The target is an acyl-CoA dehydrogenase family protein from Pseudonocardiaceae.

Target sequence: MVPRTRADLVRMRLRTDSVRVLYNDTLSAVSWHPERSVDRVRLLAVTATEAAVAVTDLAMKVCGDAAFRRDLGIERRFRDARAAAAIEPTVDALLDSVEI

Starting binder sequence: MKFESVSGLTPEERKKEYKKRKKAFKEFRKKKLKEAKERVKNNPDLKKLEEADLAKLIEIFFTIDAVEFILELLEDVLIELKKL

A model of the two together, with the target as the first chain:
């Protein structure tokens, strides 16, 4: 494990919990006003996708050589995050679609 | 980004796995979009909505499902890291 990994683990938890809070709030908005929630849902998708990329980047850094152990699945999650980010609608497309 | 090698993984194996994962995610998203369309189609309360509103609901359901996959991925990373 790479030195200074505790702070990186805390940052990963922070990002994950931030997405979950926004997700729960967005579900509430959808349940009350579903047709008015499209922009909220698009922003949630941006936040989740960016978190997946950032957290898996930090995980690869923290793990070093261990990241490529097949039994841990870290590299698989890294690839899954990139594959999800590469499929349309992309983060850029979602950002372009939201009205401010 | 360049991955560091792990015992048992060659550069060729990594490239092949990347292509496989990207294809699997495309199929996963197709499946989720189809499921979102079925939810809208099979709900009698939603059949009365205009086509534009139905399109918004399909996008919402599809996107929520995609975010739920991402949340599971994030939690799985944290679980795996605790094993180290």
């Amino acid at each position: 494990m790479v030195p200074r990994t505790r702070a990186d683990l805390v940052r990963m938890r922070l990002r994950t919990d931030s997405v979950r809070v926004l997700y729960n709030d967005t579900l509430s908005a959808v349940s009350w006003h579903p047709e008015r929630s499209v922009d909220r849902v698009r922003l949630l998708a941006v936040t989740a996708t960016e978190a997946a990329v950032a957290v898996t980047d930090l995980a690869m850094k923290v793990c070093g050589d261990a990241a490529f152990r097949r039994d841990l699945g870290i590299e698989r999650r890294f690839r899954d995050a990139r594959a999800a980010a590469a499929i349309e609608p992309t983060v850029d497309a979602l950002l372009d679609s939201v009205e401010i | 980004m360049k991955f560091e090698s792990v015992s048992g993984l060659t550069p060729e194996e990594r490239k092949k796995e990347y292509k496989k994962r990207k294809k699997a995610f495309k199929e996963f998203r197709k499946k989720k979009l189809k499921e979102a369309k079925e939810r809208v189609k099979n709900n009698p309360d939603l059949k009365k909505l205009e086509e534009a509103d139905l399109a918004k609901l399909i996008e919402i359901f599809f996107t929520i499902d995609a975010v739920e996959f991402i949340l599971e991925l994030l939690e799985d990373v944290l679980i795996e890291l605790k094993k180290l």

All structures and binding effects described here come from computation, and none is an experimental measurement.

## Trial 1: L9V, V67E, L74Y

Together, binder mutations L9V, V67E and L74Y are predicted to be strongly deleterious, and no reliable complex emerges. In the parent (the best design so far), V67 on the second helix rests against target L44, A45 and A48, and L74 against target T16, A51 and V55. A charge at the first, nonpolar patch or a bulky ring at the second could explain the loss. Binder L9 lies in a loop without a stable contact.

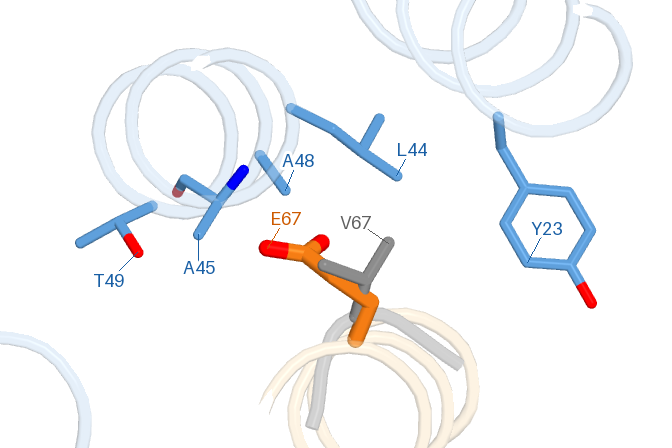
V67E overlaid on the parent's pose near target L44, A45 and A48, with the old side chain gray, the new one orange and target residues blue. Here and below, any dashes link polar atoms that lie close in one sampled model; the discussion ignores those that don't recur across predictions.

## Trial 2: I60V

I60V is predicted to be neutral. In the binder's second helix, isoleucine touches target V30, S37, V38 and V41. Valine, one carbon smaller, gives up the serine but keeps the valines, which suggests that the hydrophobic contacts are the ones that matter. The parent is unchanged.

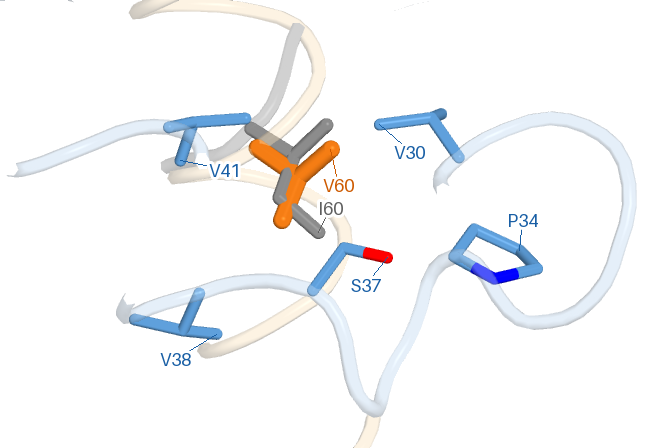
I60V beside target V30, S37, V38 and V41.

## Trial 3: E4Q, K56R, L81R

The combination of E4Q, K56R and L81R is far inferior by the score, and the binder cannot be placed with confidence. E4 has no regular target partner, and K56R keeps the charge of a residue lying against target V38. L81R is the harshest change chemically, since this leucine near the end of the second helix nestles among target L9, M12, A59 and I74. It is the leading suspect, though this trial cannot separate the mutations.

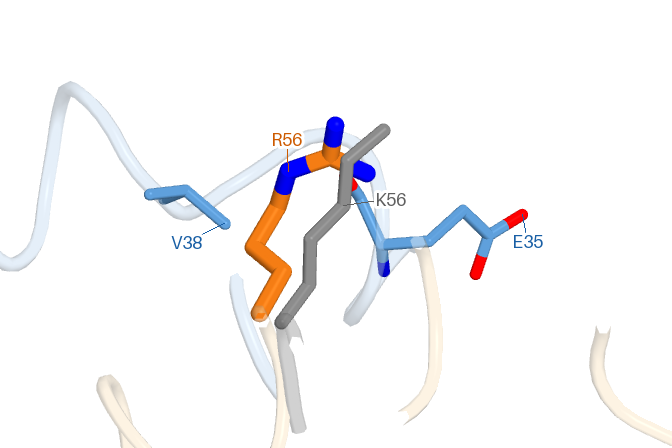
K56R overlaid on the parent's pose near target E35 and V38.

## Trial 4: V6I, R14I, L71F

V6I, R14I and L71F are jointly predicted to bind much more weakly. Binder F71 meets the same target residues as the leucine did, V19, R20 and Y23, while I6 gains contact with target E75 and R79, and position 14 stays free. Binder L74 loses target A51, so the larger ring may disturb the seating of the helix, but the contacts do not account for so large a drop.

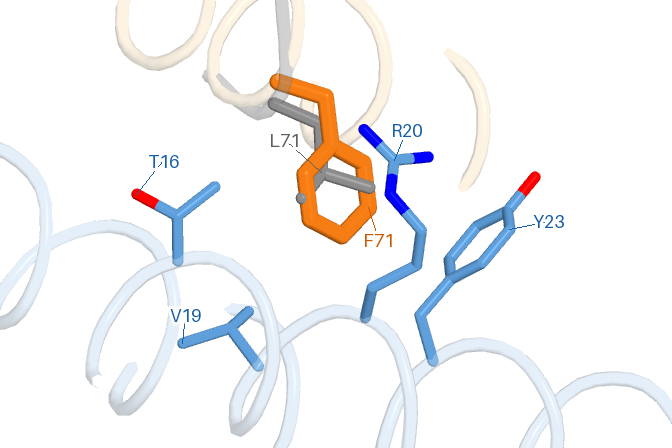
L71F beside target V19, R20 and Y23.

## Trial 5: L9A, L57N, K83M

L9A, L57N and K83M are predicted to be tolerated, with no gain to carry forward. Binder position 9 stays off the target, N57 only grazes the target P34 that leucine covered, and M83 loses a faint touch on target L72. Elsewhere, binder E80 gains a salt bridge to target R77, while binder R29 lets go of target I87 and E88. These edge contacts appear to be exchangeable.

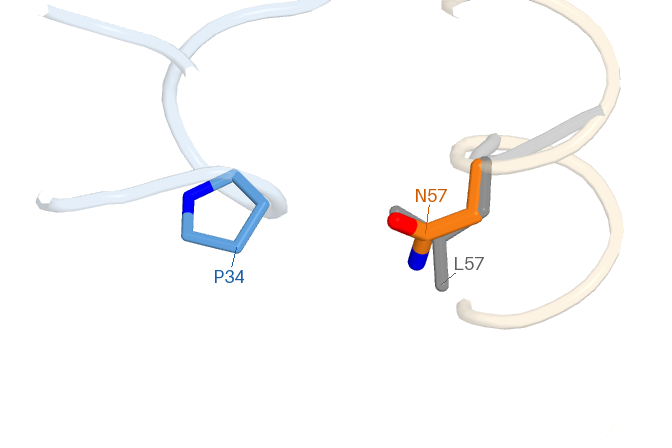
L57N beside target P34.

## Trial 6: F3Y, R29L, L71E

F3Y, R29L and L71E together are predicted to be severely damaging, leaving no trustworthy pose. Binder L71 lies against target V19, R20 and Y23, and glutamate might pair with the arginine but would cover its neighbors poorly. R29L removes the side chain that hydrogen-bonds to the backbone of target E88, while F3 has no stable contact. Because R29's contacts vanish harmlessly in trial 5, L71E is the likelier cause.

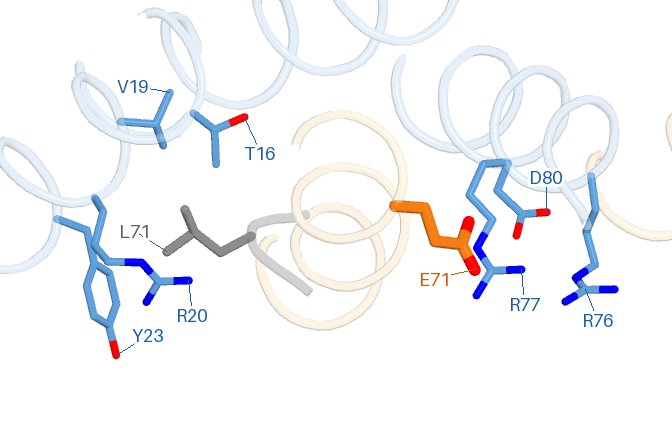
L71E overlaid on the parent's pose near target V19, R20 and Y23.

## Trial 7: E17L, F25W, E68L

With E17L, F25W and E68L, the design is far inferior by the score and has no dependable bound structure. Binder E68 lies against target Y23 and hydrogen-bonds to it, a bond that leucine cannot make. On the first helix, F25 covers target A83, A84 and I87, where tryptophan may be too large. Either change could matter, whereas E17 has no lasting target contact.

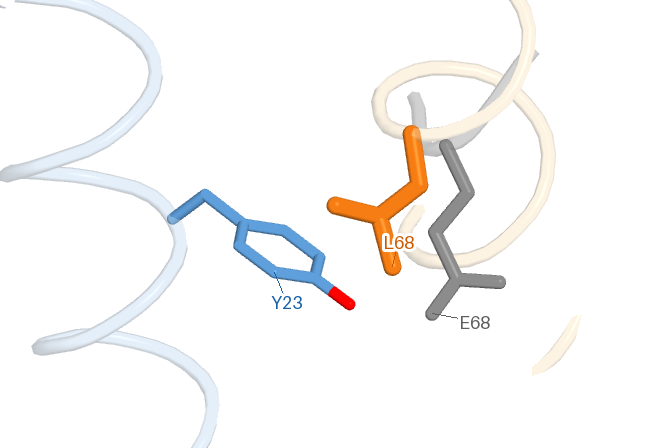
E68L overlaid on the parent's pose near target Y23.

## Trial 8: F25N

F25N is predicted to be neutral, and the parent stays. The binder's phenylalanine spreads over target A83, A84 and I87, whereas the small, polar asparagine merely brushes A83. Binder S5 also gains a hydrogen bond to target E75. An aromatic contact can look substantial and still be dispensable, perhaps here because the second helix does most of the holding.

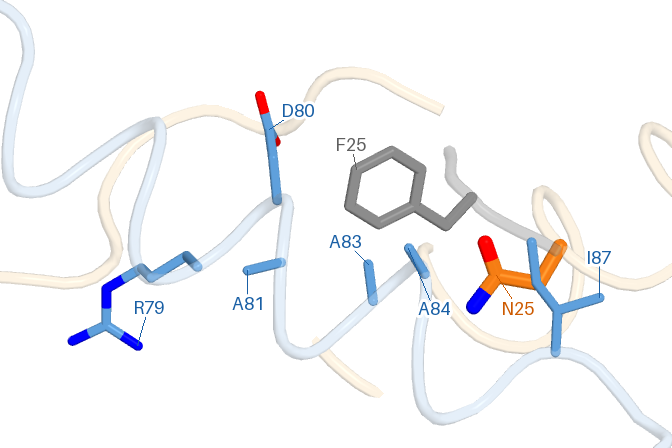
F25N near target A83, A84 and I87.

## Trial 9: K22A

K22A is predicted to be tolerated but is not retained. This lysine on the binder's first helix only skims target A86, and alanine makes a similarly faint contact with target I87. There is apparently little to lose by shortening it.

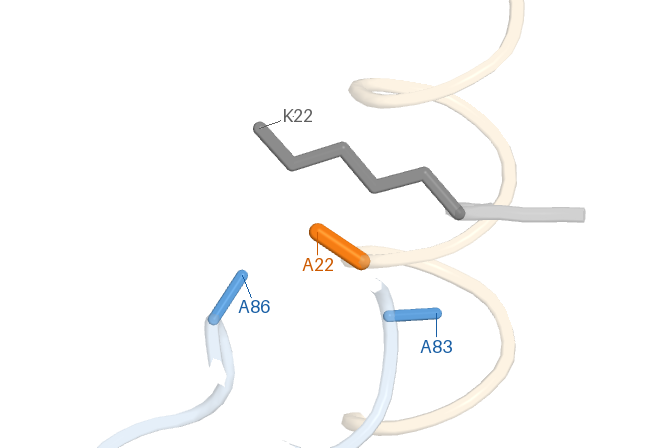
K22A near target A83 and A86.

## Trial 10: Y18K

Y18K leaves the design about level with the parent by the score. Binder Y18 leans on target R79, and the lysine finds no stable partner. The same contact disappears without penalty in trials 2, 5 and 8, adding to the evidence that this part of the first helix is secondary. The parent keeps its tyrosine.

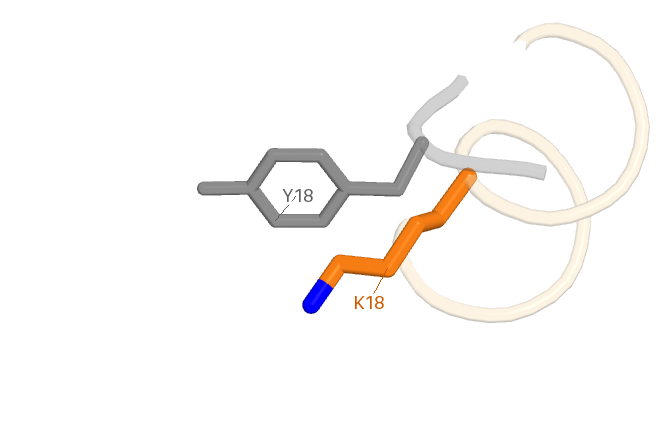
Y18K with the old binder overlaid on the new pose, where no target residue is close enough to be drawn.

## Trial 11: Y18G, I60Y, E68L

Combining Y18G, I60Y and E68L is predicted to be highly deleterious, and no credible pose is found. Losing binder Y18's contact with target R79 is harmless in trial 10, although glycine can also destabilize a helix. Tyrosine at 60 may crowd target V30, V38 and V41, and E68L again removes the hydrogen bond to target Y23. Its presence in trial 7 too makes E68L suspect without proving the case.

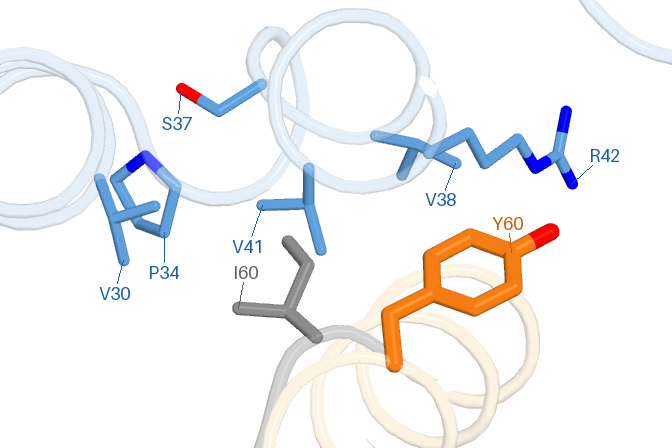
I60Y overlaid on the parent's pose near target V30, V38 and V41.

## Trial 12: F3V, E4L, L84W

F3V, E4L and L84W are predicted to be very damaging as a set, and the model cannot settle on a complex. Binder F3 and E4 sit in the opening loop without steady target contacts. L84, the last residue, tucks against target C63 and L72, where tryptophan may not fit. An effect of the loop mutations on the binder's own fold is also possible.

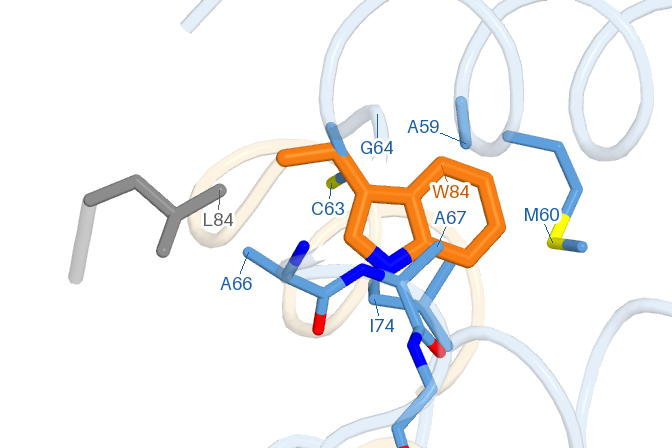
L84W overlaid on the parent's pose near target C63, F68 and I74.

## Trial 13: L46F

L46F is predicted to be beneficial and becomes the new parent. Neither side chain holds a stable target contact in this comparison, from its place in the loop between the binder's helices. Along the second helix, however, E59 gains contact with target V38, I64 with target V41 and I70 with target T49, while binder R29 releases target I87 and E88. The ring may act indirectly by adjusting how that helix sits.

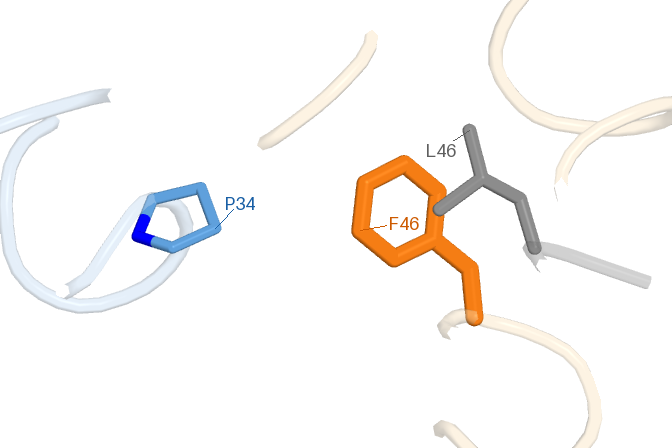
L46F near target P34.

## Trial 14: D53E, I60V, F62L

Added to L46F, the mutations D53E, I60V and F62L are predicted to be advantageous, and all are carried into the new parent. Binder V60 again keeps target V30, V38 and V41 and drops S37. Positions 53 and 62, also on the second helix, have no steady target contact before or after. Glutamate favors helices more than aspartate does, which might help, but the contacts do not explain the gain. I60V alone is neutral in the earlier background, and no single mutation can be credited.

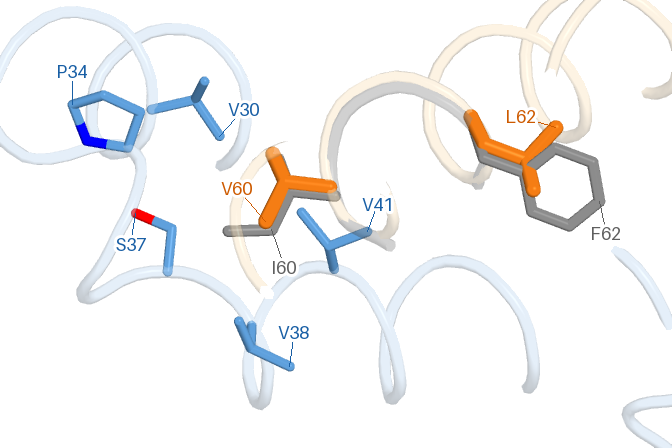
I60V and F62L, shown with target V30, V38 and V41.

## Trial 15: E4M, V60P, I70S

E4M, V60P and I70S together are predicted to bind far more weakly, with no convincing pose. Proline lacks the backbone NH that a helix needs, so it may distort the binder just where V60 meets target V30, V38 and V41. Serine at 70 would offer much less nonpolar surface to target A48 and T49 than isoleucine does. Binder E4 only grazes target R69 and seems less likely to matter.

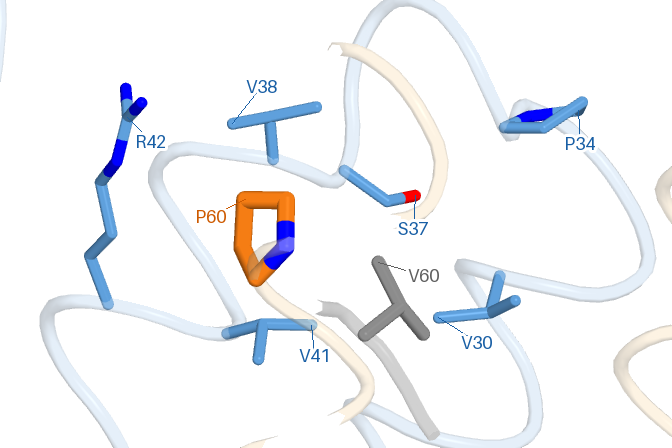
V60P near target V30, V38 and V41.

## Trial 16: I64E

I64E is predicted to be strongly deleterious. Binder I64, midway along the second helix, lies against target L27 and V41, and glutamate keeps only L27. The hydrogen bond from binder E68 to target Y23 also goes, as do first-helix contacts with target F68 and A83. This single mutation accounts for the drop, probably because a carboxylate sheds water beside hydrophobic residues that offer no compensating partner.

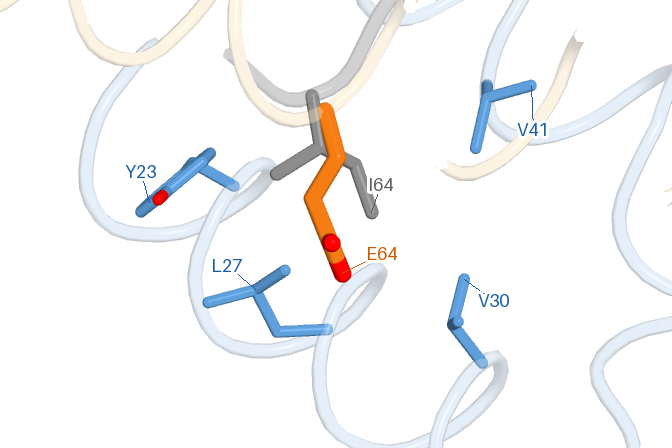
I64E beside target Y23, L27 and V41.

## Trial 17: R14V

R14V is predicted to be neutral and is not adopted. In the current parent, binder R14 rests on target F68, while the shorter valine just reaches target R79. Once more, a contact from the first helix appears expendable.

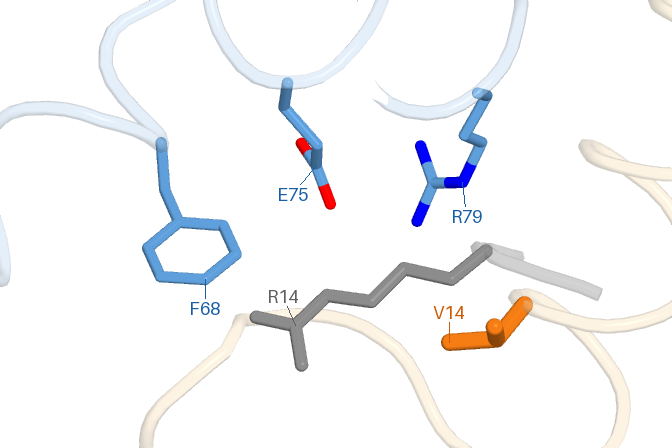
R14V near target F68, E75 and R79.

## Trial 18: L57Y, L73Y, L74I

The variant with L57Y, L73Y and L74I is markedly inferior by the score, and the binder shifts on the target. Y57 retains target P34 and E35, while Y73 keeps target D80 and A81 but loses R77. Binder I74 still meets target T16 but trades A51 and V55 for A52. The first helix also loses its contacts with target F68, R76 and R82. The changed shapes at 73 and 74 plausibly unseat the binder, though their effects cannot be separated.

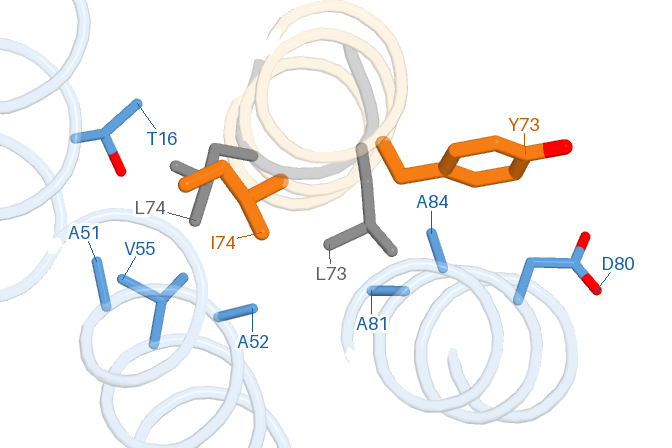
L74I and L73Y near target T16, A51, A52, V55, D80 and A81.

## Trial 19: L81R

L81R alone is predicted to be severely damaging, and no reliable complex forms in the model. Binder L81 fills a hydrophobic site made by target L9, M12, A59 and I74, which probably cannot accommodate a long, charged side chain. This mutation could therefore be enough to explain trial 3 as well. The parent stands.

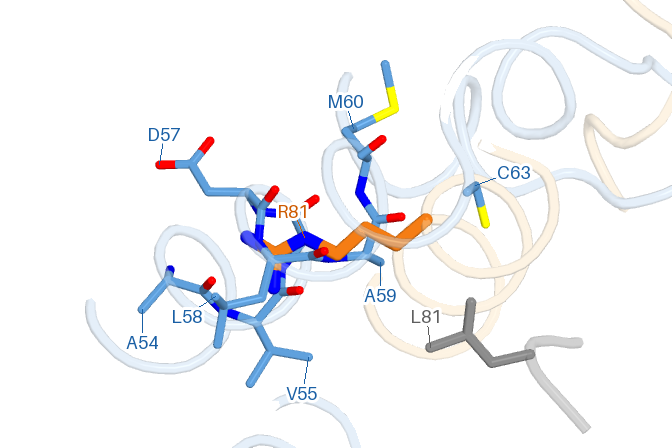
L81R overlaid on the parent's pose near target V55, A59 and C63.

## The resulting design

The best design comes from trial 14 and carries L46F, D53E, I60V and F62L. It is far superior to the starting binder by the score, and its interface is predicted with confidence. In this final model, binder F46 does touch target P34.

Final binder sequence: MKFESVSGLTPEERKKEYKKRKKAFKEFRKKKLKEAKERVKNNPDFKKLEEAELAKLIEVFLTIDAVEFILELLEDVLIELKKL

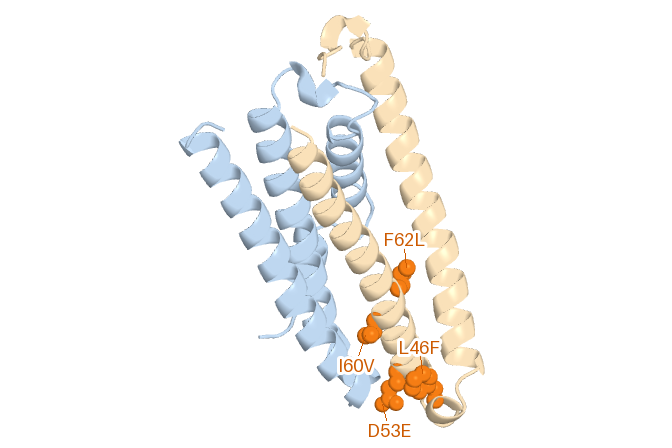
The final complex, with the target pale blue, the binder pale orange and the side chains that differ from the start as orange spheres.

## What this target wants

The predictions favor a long, unbroken helix with a stripe of medium-sized aliphatic side chains. The clearest requirements are at binder I64, against target L27 and V41, and binder L81, against target L9, M12, A59 and I74. A single charged substitution at either is predicted to be very costly. Position 60 accepts valine or isoleucine against target V30, V38 and V41.

Binder V67, I70, L71, L73, L74 and L84 continue the stripe. They are best kept nonpolar and close to their present shapes, although the evidence comes only from combined mutations. The same caveat applies to binder E68 and its hydrogen bond to target Y23. Modelled salt bridges flank the stripe, from binder E59 to target R42, binder E75 to target R13 and R20, and binder D76 to target R77, but none is tested directly.

Binder positions 14, 18, 22 and 25 on the first helix tolerate substitution, while the predicted gains come with phenylalanine at 46 and the combination of E53, V60 and L62. The predictions argue against charges on the hydrophobic stripe and, less firmly, against larger rings there or proline within the helix.